Mutating a nanobody against a MarR family regulator

The target is a helix-turn-helix transcriptional regulator of the MarR family from Desulfobacteraceae, and the sequence used may be just one domain of it. The site is mostly helical, with an adjoining loop, and mixes charged, polar and hydrophobic side chains.

Target sequence: MNQLKEKSLGFTLHYTTRMAMALLQERIKRHNVAVGQFPILAHLWEEQGITQKALCDLIRVEQPTLANTLKRMERDGLIKRVPDKEDKRQWRIYMTQRALDIKDALQEASRSVNEIINGGMNETEQKEFMRLIGIITSTLENELSKECQ

Starting nanobody (VHH), 126 residues: QVQLVESGGGLVQAGDSLRLSCAASGRTYSIRSMAWFRQAPGKEREFVAAITRITGLTYYADSVRGRFTISKDNAKNTVNLRMNSLKSEDTAIYYCAARRPYLFGDLNDPEGYNYWGQGTQVTVSS

This is the structural model for those sequences.
Amino acid sequence: MNQLKEKSLGFTLHYTTRMAMALLQERIKRHNVAVGQFPILAHLWEEQGITQKALCDLIRVEQPTLANTLKRMERDGLIKRVPDKEDKRQWRIYMTQRALDIKDALQEASRSVNEIINGGMNETEQKEFMRLIGIITSTLENELSKECQ
Amino acid sequence: QVQLVESGGGLVQAGDSLRLSCAASGRTYSIRSMAWFRQAPGKEREFVAAITRITGLTYYADSVRGRFTISKDNAKNTVNLRMNSLKSEDTAIYYCAARRPYLFGDLNDPEGYNYWGQGTQVTVSS
Repeated sequence: MNQLKEKSLGFTLHYTTRMAMALLQERIKRHNVAVGQFPILAHLWEEQGITQKALCDLIRVEQPTLANTLKRMERDGLIKRVPDKEDKRQWRIYMTQRALDIKDALQEASRSVNEIINGGMNETEQKEFMRLIGIITSTLENELSKECQ
Repeated sequence: QVQLVESGGGLVQAGDSLRLSCAASGRTYSIRSMAWFRQAPGKEREFVAAITRITGLTYYADSVRGRFTISKDNAKNTVNLRMNSLKSEDTAIYYCAARRPYLFGDLNDPEGYNYWGQGTQVTVSS
């Protein structure tokens, strides 16, 4: 199947990502956290009080998609939104105490998935894979910026 | 691509102050956090200080807390390290580092950074 072979990198990346997300979902679902919410929490672990616009840029999703996810997270008690003092049309995103209480467990779940992902590779292979995926990411980012201009 | 260029290194005496700068260029909109690391001869690269891009939260290694100050200038896309009360053990090559949003983990872990500058030498003589 020559055409499947030529398209297999994109399908392989997609399939691999779905499997990793499925495993992460299994390990965080007991905290009533959906895997789609995890990237938002991960950014907030590093830095709270970021605006919804900044978070969109960091995660690279459309504003309406992020807004819907944030509404669900606010409903579920994971975040609070506070109007930005400098631009009242923007909200700053903060974790609630509930989100802070489960932070260590969620981080451990993420580490355990990464250990499984890496477990089929030695240290040299892990470093080379990270180098190569970084090149792919940079190439795609460059291409996407051309299309937006 | 993001390029990082350090400046401000040099030879100083113990007790002196020095200011390092790191200029980021290219597609800097994707940079989340930036940091300074240092590496003395024969030692592993060690964390010095980090600053988050959006809110400007700062983090310091215990060995430099109270003496060094990290700050940012978003308009110039620069991160600065003001180093006061320098000691001979501060002698090292100082590296600026930046992380993409998809790299998570402790800000003090060098593996959590995608981009690195070439380094600037700081030498503190007694």

Numbering is sequential along each chain and follows no antibody scheme. CDR1, CDR2 and CDR3 are the nanobody's binding loops. Every structure and outcome here is computed, and nothing has been measured. Each step mutates the best design so far and is compared with it.

Q: What does P101L/F104L/P110G do to the starting design?

A: It is predicted to diminish binding greatly. In the binder's CDR3, Pro101 rests against target Leu58 and Phe104 against target Ala42 and His43, while Pro110 has no steady partner. The variant finds no reliable placement, so its contacts are unknown. Losing both prolines may loosen the loop.

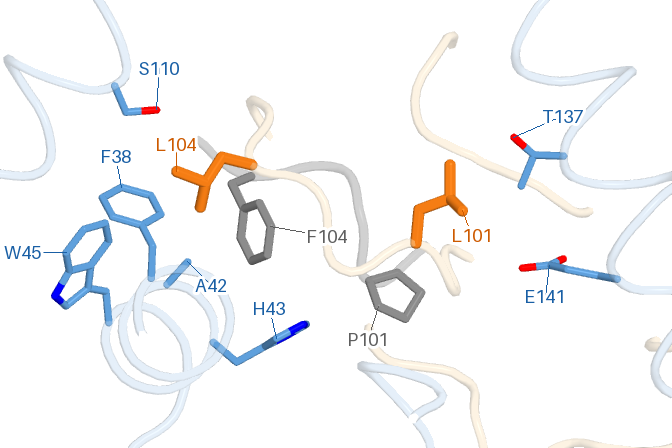
F104L and P101L near target Ala42, His43 and Trp45, with old side chains in gray, new ones in orange and target residues in blue. Each close-up shows one of several predicted models, with close polar atoms joined by dashes; the text goes by what most predictions agree on, which may be fewer bonds.

Q: How does R27N/S33Y/T55N fare?

A: The modelled interaction gets weaker. In the binder, Arg27 lies against target Asn142, Ser33 hydrogen-bonds to target Glu46, and Thr55 to target Glu47. The model cannot settle the variant on the target. Small hydroxyl groups suit close contact with carboxylates, and tyrosine may be too bulky for that role.

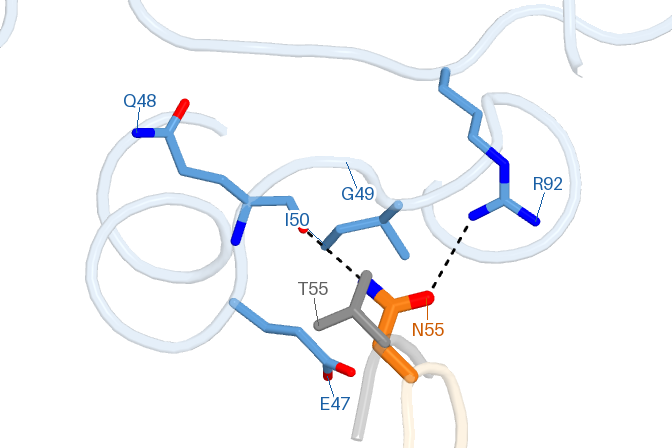
T55N beside target Glu47, Gln48 and Gly49.

Q: What about R53A/T55S/Y102H?

A: This is a far poorer predicted binder, with no dependable binding geometry. Binder Arg53 only grazes target Glu47, and binder Tyr102 leans on target Thr137. Serine keeps the hydroxyl of binder Thr55, so the change there is mild. The old contacts do not single out a cause.

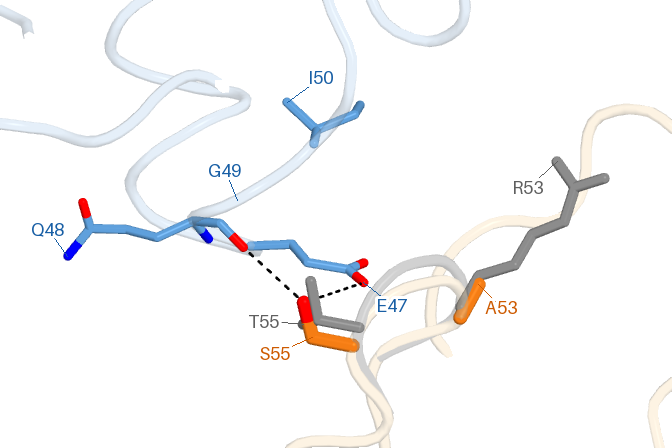
T55S and R53A near target Glu47 and Ile50.

Q: What follows from R27N/I54R/Y59N?

A: It underperforms badly in silico, and its position is uncertain. Binder Arg27 and Tyr59 start with modest contacts, to target Asn142 and Glu46 respectively. Binder Ile54, in CDR2, sits against target Ile50 and Glu47 and bonds to the latter through the backbone. A charged arginine may fit poorly against the greasy Ile50.

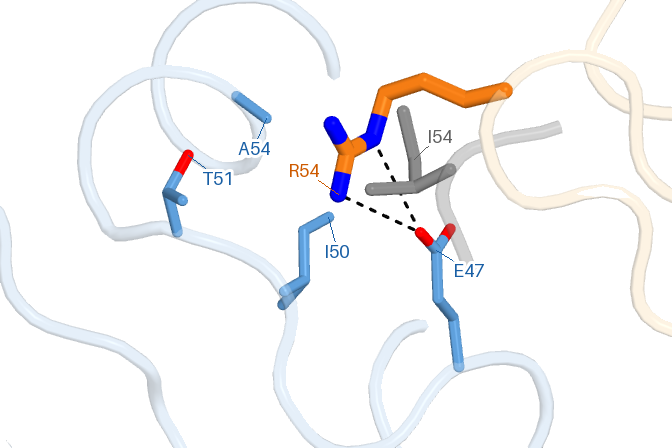
I54R among target Glu47, Ile50 and Ala54.

Q: How does S30Q/R32H/T52I compare?

A: By the model, it is much less likely to bind, and no clear arrangement emerges. Binder Ser30 only skims the target. Binder Arg32, in CDR1, forms a salt bridge with target Glu46, hydrogen-bonds to target His43 and touches target Leu58. Histidine is shorter and mostly neutral, while isoleucine lacks the hydroxyl that lets binder Thr52 bond to target Glu47. Either loss could matter.

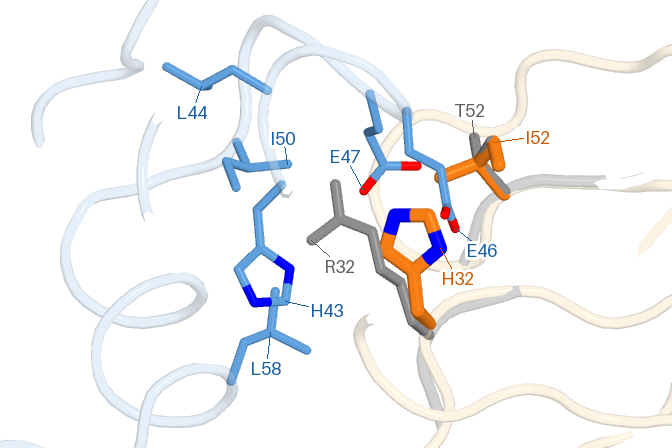
R32H and T52I, overlaid on the earlier design's pose, near target His43, Glu46 and Glu47.

Q: What is the effect of R32H/S33R/L107R?

A: It is predicted to diminish binding. In the binder, Arg32 and Ser33 both engage target Glu46, and Leu107 brushes it. The variant has no trustworthy placement despite its added positive charge, which suggests that this acidic patch needs well-positioned partners.

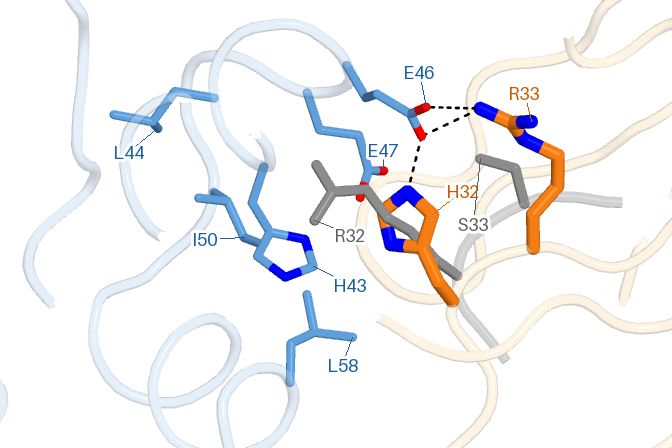
R32H and S33R near target His43, Glu46 and Glu47.

Q: What happens with S30R/S33H/P101N?

A: The modelled interaction gets much weaker, and the complex is poorly defined. Binder Ser30 lies at the fringe of target Arg60 and Glu141, so an arginine there could meet repulsion as well as attraction. The other mutations replace binder Ser33, bonded to target Glu46, and binder Pro101, a rigid nonpolar partner for target Leu58.

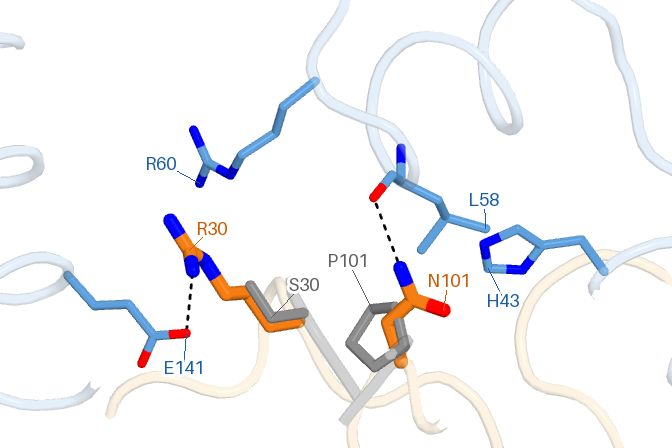
S30R and P101N near target Leu58, Arg60 and Glu141.

Q: Where does S33A/T55N/F104L lead?

A: It gives a poorer predicted binder that the model cannot place with confidence. The binder loses the Ser33 hydroxyl facing target Glu46, the Thr55 hydroxyl facing target Glu47, and the Phe104 ring beside target Ala42 and His43. Any of these may contribute.

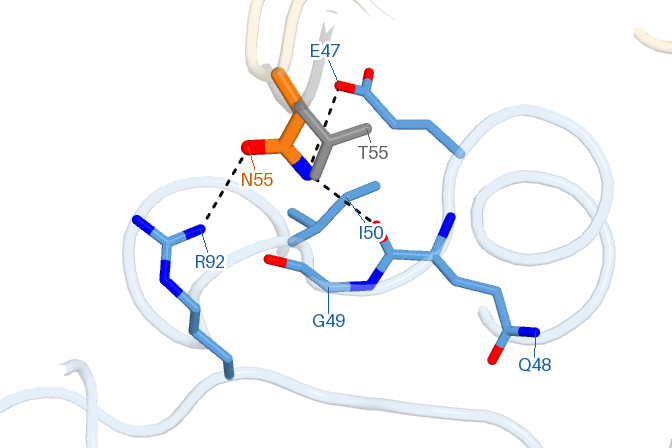
T55N near target Glu47, Gly49 and Arg92.

Q: What does R27Y/L103D/G105N do?

A: It is predicted to boost binding and becomes the best design so far. Where binder Arg27 touched target Asn142, Tyr27 hydrogen-bonds to target Arg60, lies against target Glu141 and Leu144, and makes a backbone hydrogen bond with target Ser145. A ring with a polar tip plausibly suits this mixed surface. Binder Asp103 and Asn105 have no steady contacts, but may influence the loop, so the credit cannot be divided.

The nanobody also shifts. Its Arg32 salt bridge moves from target Glu46 to Glu47, its Ser33 adds a backbone bond to Glu46, and its Pro101 trades target Leu58 for His43. Its Phe104 leaves target Ala42 for Phe38, Trp45, Gln107 and Ser110.

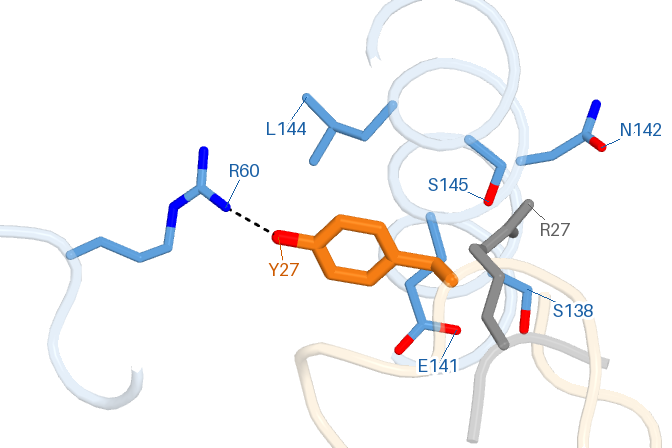
R27Y near target Arg60, Glu141, Leu144 and Ser145.

Q: How does R32W/F104Q/L107Y fare?

A: It falls far behind in silico and has no settled position. Tryptophan cannot reproduce the salt bridge from binder Arg32 to target Glu47. Glutamine at binder position 104 puts a polar group where a ring met target Phe38 and Trp45. Binder Leu107 had little contact to lose.

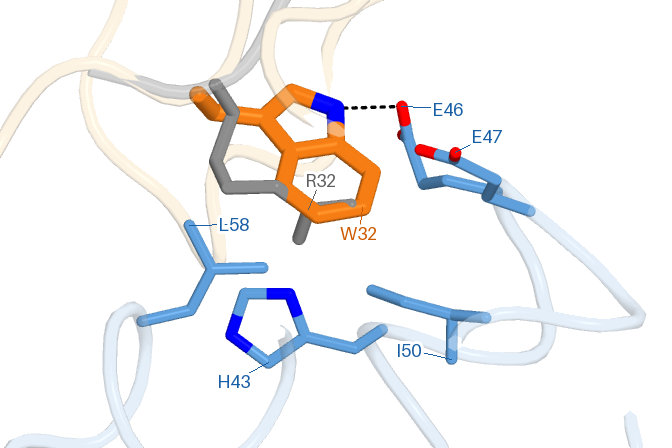
R32W near target His43, Glu46, Glu47 and Leu58.

Q: What about S33G/T52M/T55K?

A: The model finds it far less likely to bind and offers no credible complex. The binder loses the hydroxyls at Ser33, which bonds to target Glu46, and at Thr52 and Thr55, which bond to target Glu47. Lysine has the complementary charge, but may be too long and flexible to stand in for a close hydrogen bond.

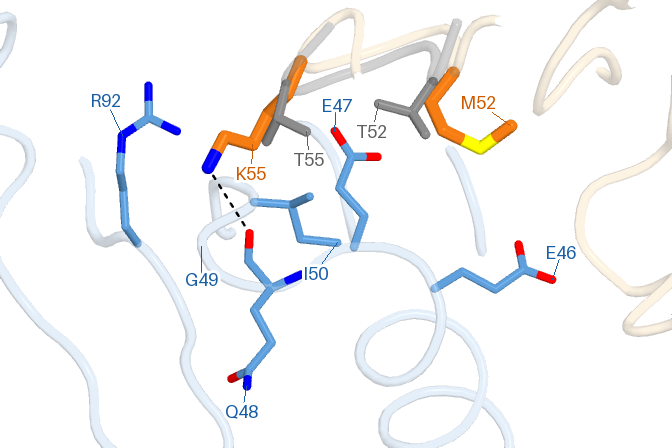
T55K and T52M around target Glu46 and Glu47.

Q: What comes of R99D/R100F/F104L?

A: Predicted binding drops sharply, and the placement becomes unreliable. Binder Arg99 forms a salt bridge with target Glu46, so aspartate there would probably be repelled. The binder also loses Arg100, now only lightly touching target Thr137 and Glu141, and the Phe104 ring next to target Phe38 and Trp45.

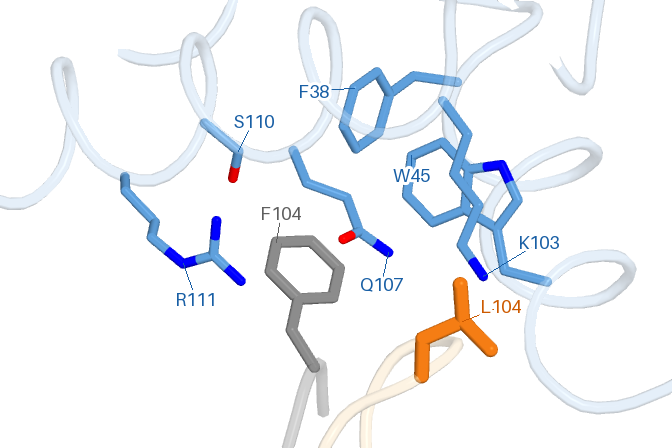
F104L, overlaid on the earlier design's pose, near target Phe38, Trp45 and Gln107.

Q: How does Y102Q/N114D/Y115F compare?

A: It outperforms in silico, and all three mutations are carried forward. Binder Tyr102 lay against target Pro39, Ala42 and His43, whereas Gln102 just skims Ala42. Binder Phe115 loses the hydrogen bond that Tyr115 made to target Glu141, and binder position 114 has no steady contact before or after.

These local losses do not explain the gain, which may come from the loop resettling. Binder Arg100 now hydrogen-bonds to target Ser138 and pairs with Glu141, and binder Asp103 bonds to target Ser110. Meanwhile binder Arg32 lies closer to target Glu47 and less against His43, and binder Phe104 slips off target Phe38 and Gln107.

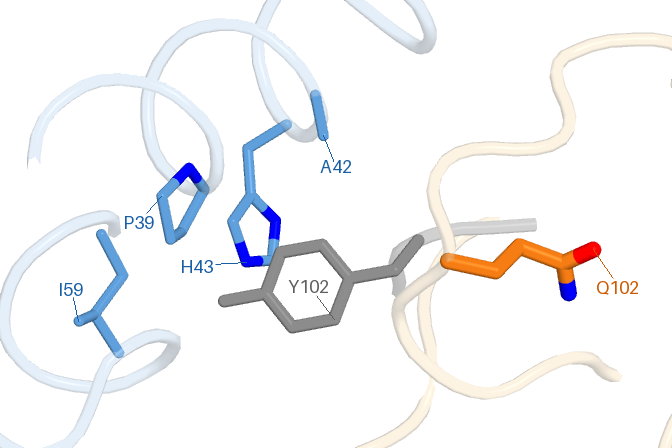
Y102Q near target Pro39, Ala42 and His43.

Q: What does R100F do by itself?

A: The modelled interaction gets far weaker, with no convincing placement. Binder Arg100 lies along target Thr137, hydrogen-bonds to target Ser138 and forms a salt bridge with target Glu141. Phenylalanine can make neither polar bond, and this lone mutation suggests that bulk is no substitute.

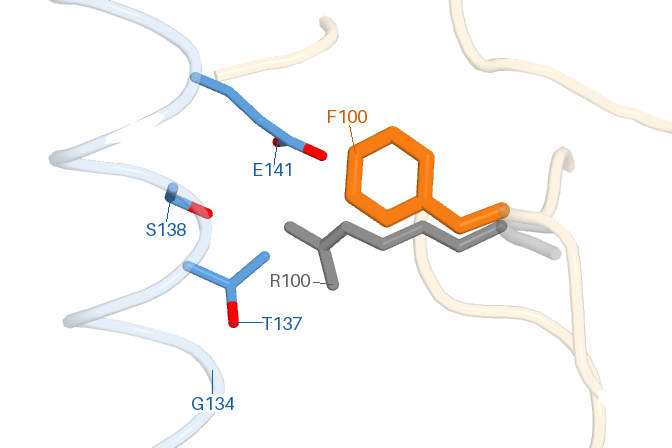
R100F, overlaid on the earlier design's pose, near target Thr137, Ser138 and Glu141.

Q: And T52R by itself?

A: It is a much poorer predicted binder. Binder Thr52 hydrogen-bonds to target Glu47. Arg52 still touches that residue but bonds to target Glu46 instead, through a salt bridge and a hydrogen bond to its backbone. Binder Arg32 also gains a bridge to Glu46 and binder Phe104 regains target Gln107, but binder Ser33 loses its bonds to Glu46. The long side chain seems to disrupt a close-fitting network that new salt bridges cannot replace.

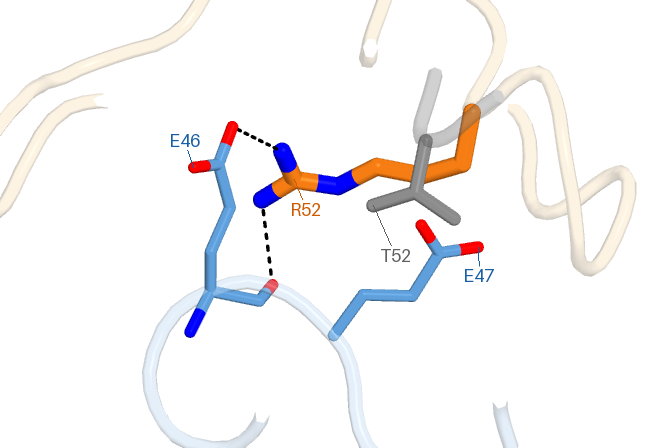
T52R beside target Glu46 and Glu47.

Q: What is the effect of G56A/Y59F/R100Y?

A: It is predicted to diminish binding greatly, and the model cannot fix its position. Binder Gly56 and Tyr59 only brush target Glu47 and Glu46 respectively. Tyrosine at binder position 100 offers a hydroxyl but no charge for target Glu141. That agrees with R100F, although the accompanying mutations may contribute.

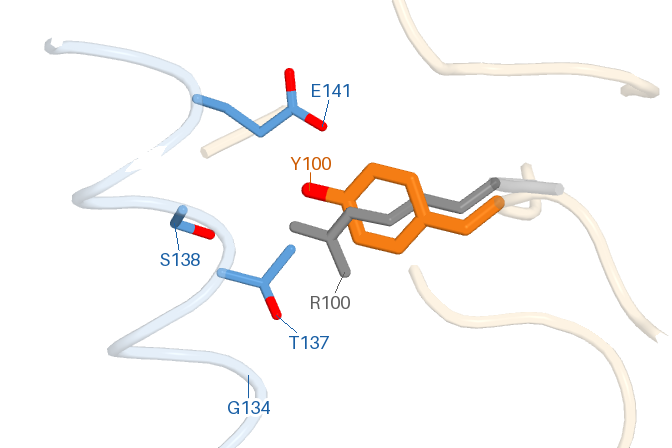
R100Y near target Thr137, Ser138 and Glu141.

Q: What does Y29M do?

A: The modelled interaction gets stronger, and the mutation is kept. In CDR1, binder Tyr29 rests on target Cys148, while Met29 only grazes target Leu58. The new contacts appear in CDR3, where binder Asp103 makes a backbone hydrogen bond with target Gln107 and binder Phe104 settles against target Gln107 and Arg111. The slimmer side chain may let the nanobody seat differently, but its own contacts do not explain the gain.

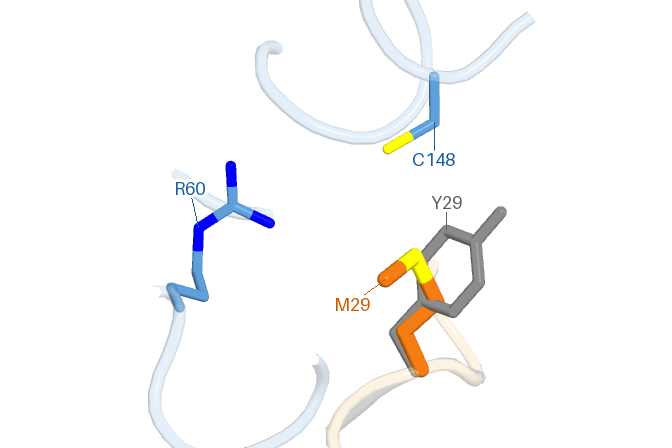
Y29M near target Arg60 and Cys148.

The best design overall carries R27Y/Y29M/Y102Q/L103D/G105N/N114D/Y115F. It is a far better predicted binder than the start, though its modelled interface is only moderately confident.

Final sequence: QVQLVESGGGLVQAGDSLRLSCAASGYTMSIRSMAWFRQAPGKEREFVAAITRITGLTYYADSVRGRFTISKDNAKNTVNLRMNSLKSEDTAIYYCAARRPQDFNDLNDPEGYDFWGQGTQVTVSS

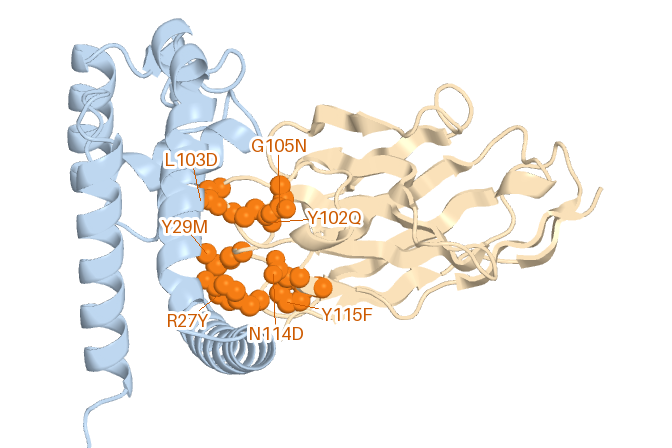
The whole final complex, with the target in pale blue, the binder in pale orange and side chains that differ from the start as orange spheres.

Q: What does this target want from a binder?

A: The predictions favor a close polar fit around target Glu46 and Glu47, with small hydroxyl side chains at binder positions 33, 52 and 55 and arginines at 32 and 99. Next to these, binder Ile54 supplies a hydrophobic partner for target Ile50 and Ala54. On another helix, they favor binder Arg100 facing target Ser138 and Glu141, with binder Tyr27 reaching target Leu144 and Arg60. Binder Pro101 meets target His43, while binder Asp103 and Phe104 cover target Phe38, Gln107, Ser110 and Arg111.

The predictions disfavor an aromatic ring in place of binder Arg100, long side chains in place of the small hydroxyls, and adding positive charge merely because the patch is acidic. They also favor methionine over tyrosine at binder position 29. The evidence is firmest at binder positions 29, 52 and 100, each of which is tested alone. The other preferences are inferred from contacts and grouped mutations.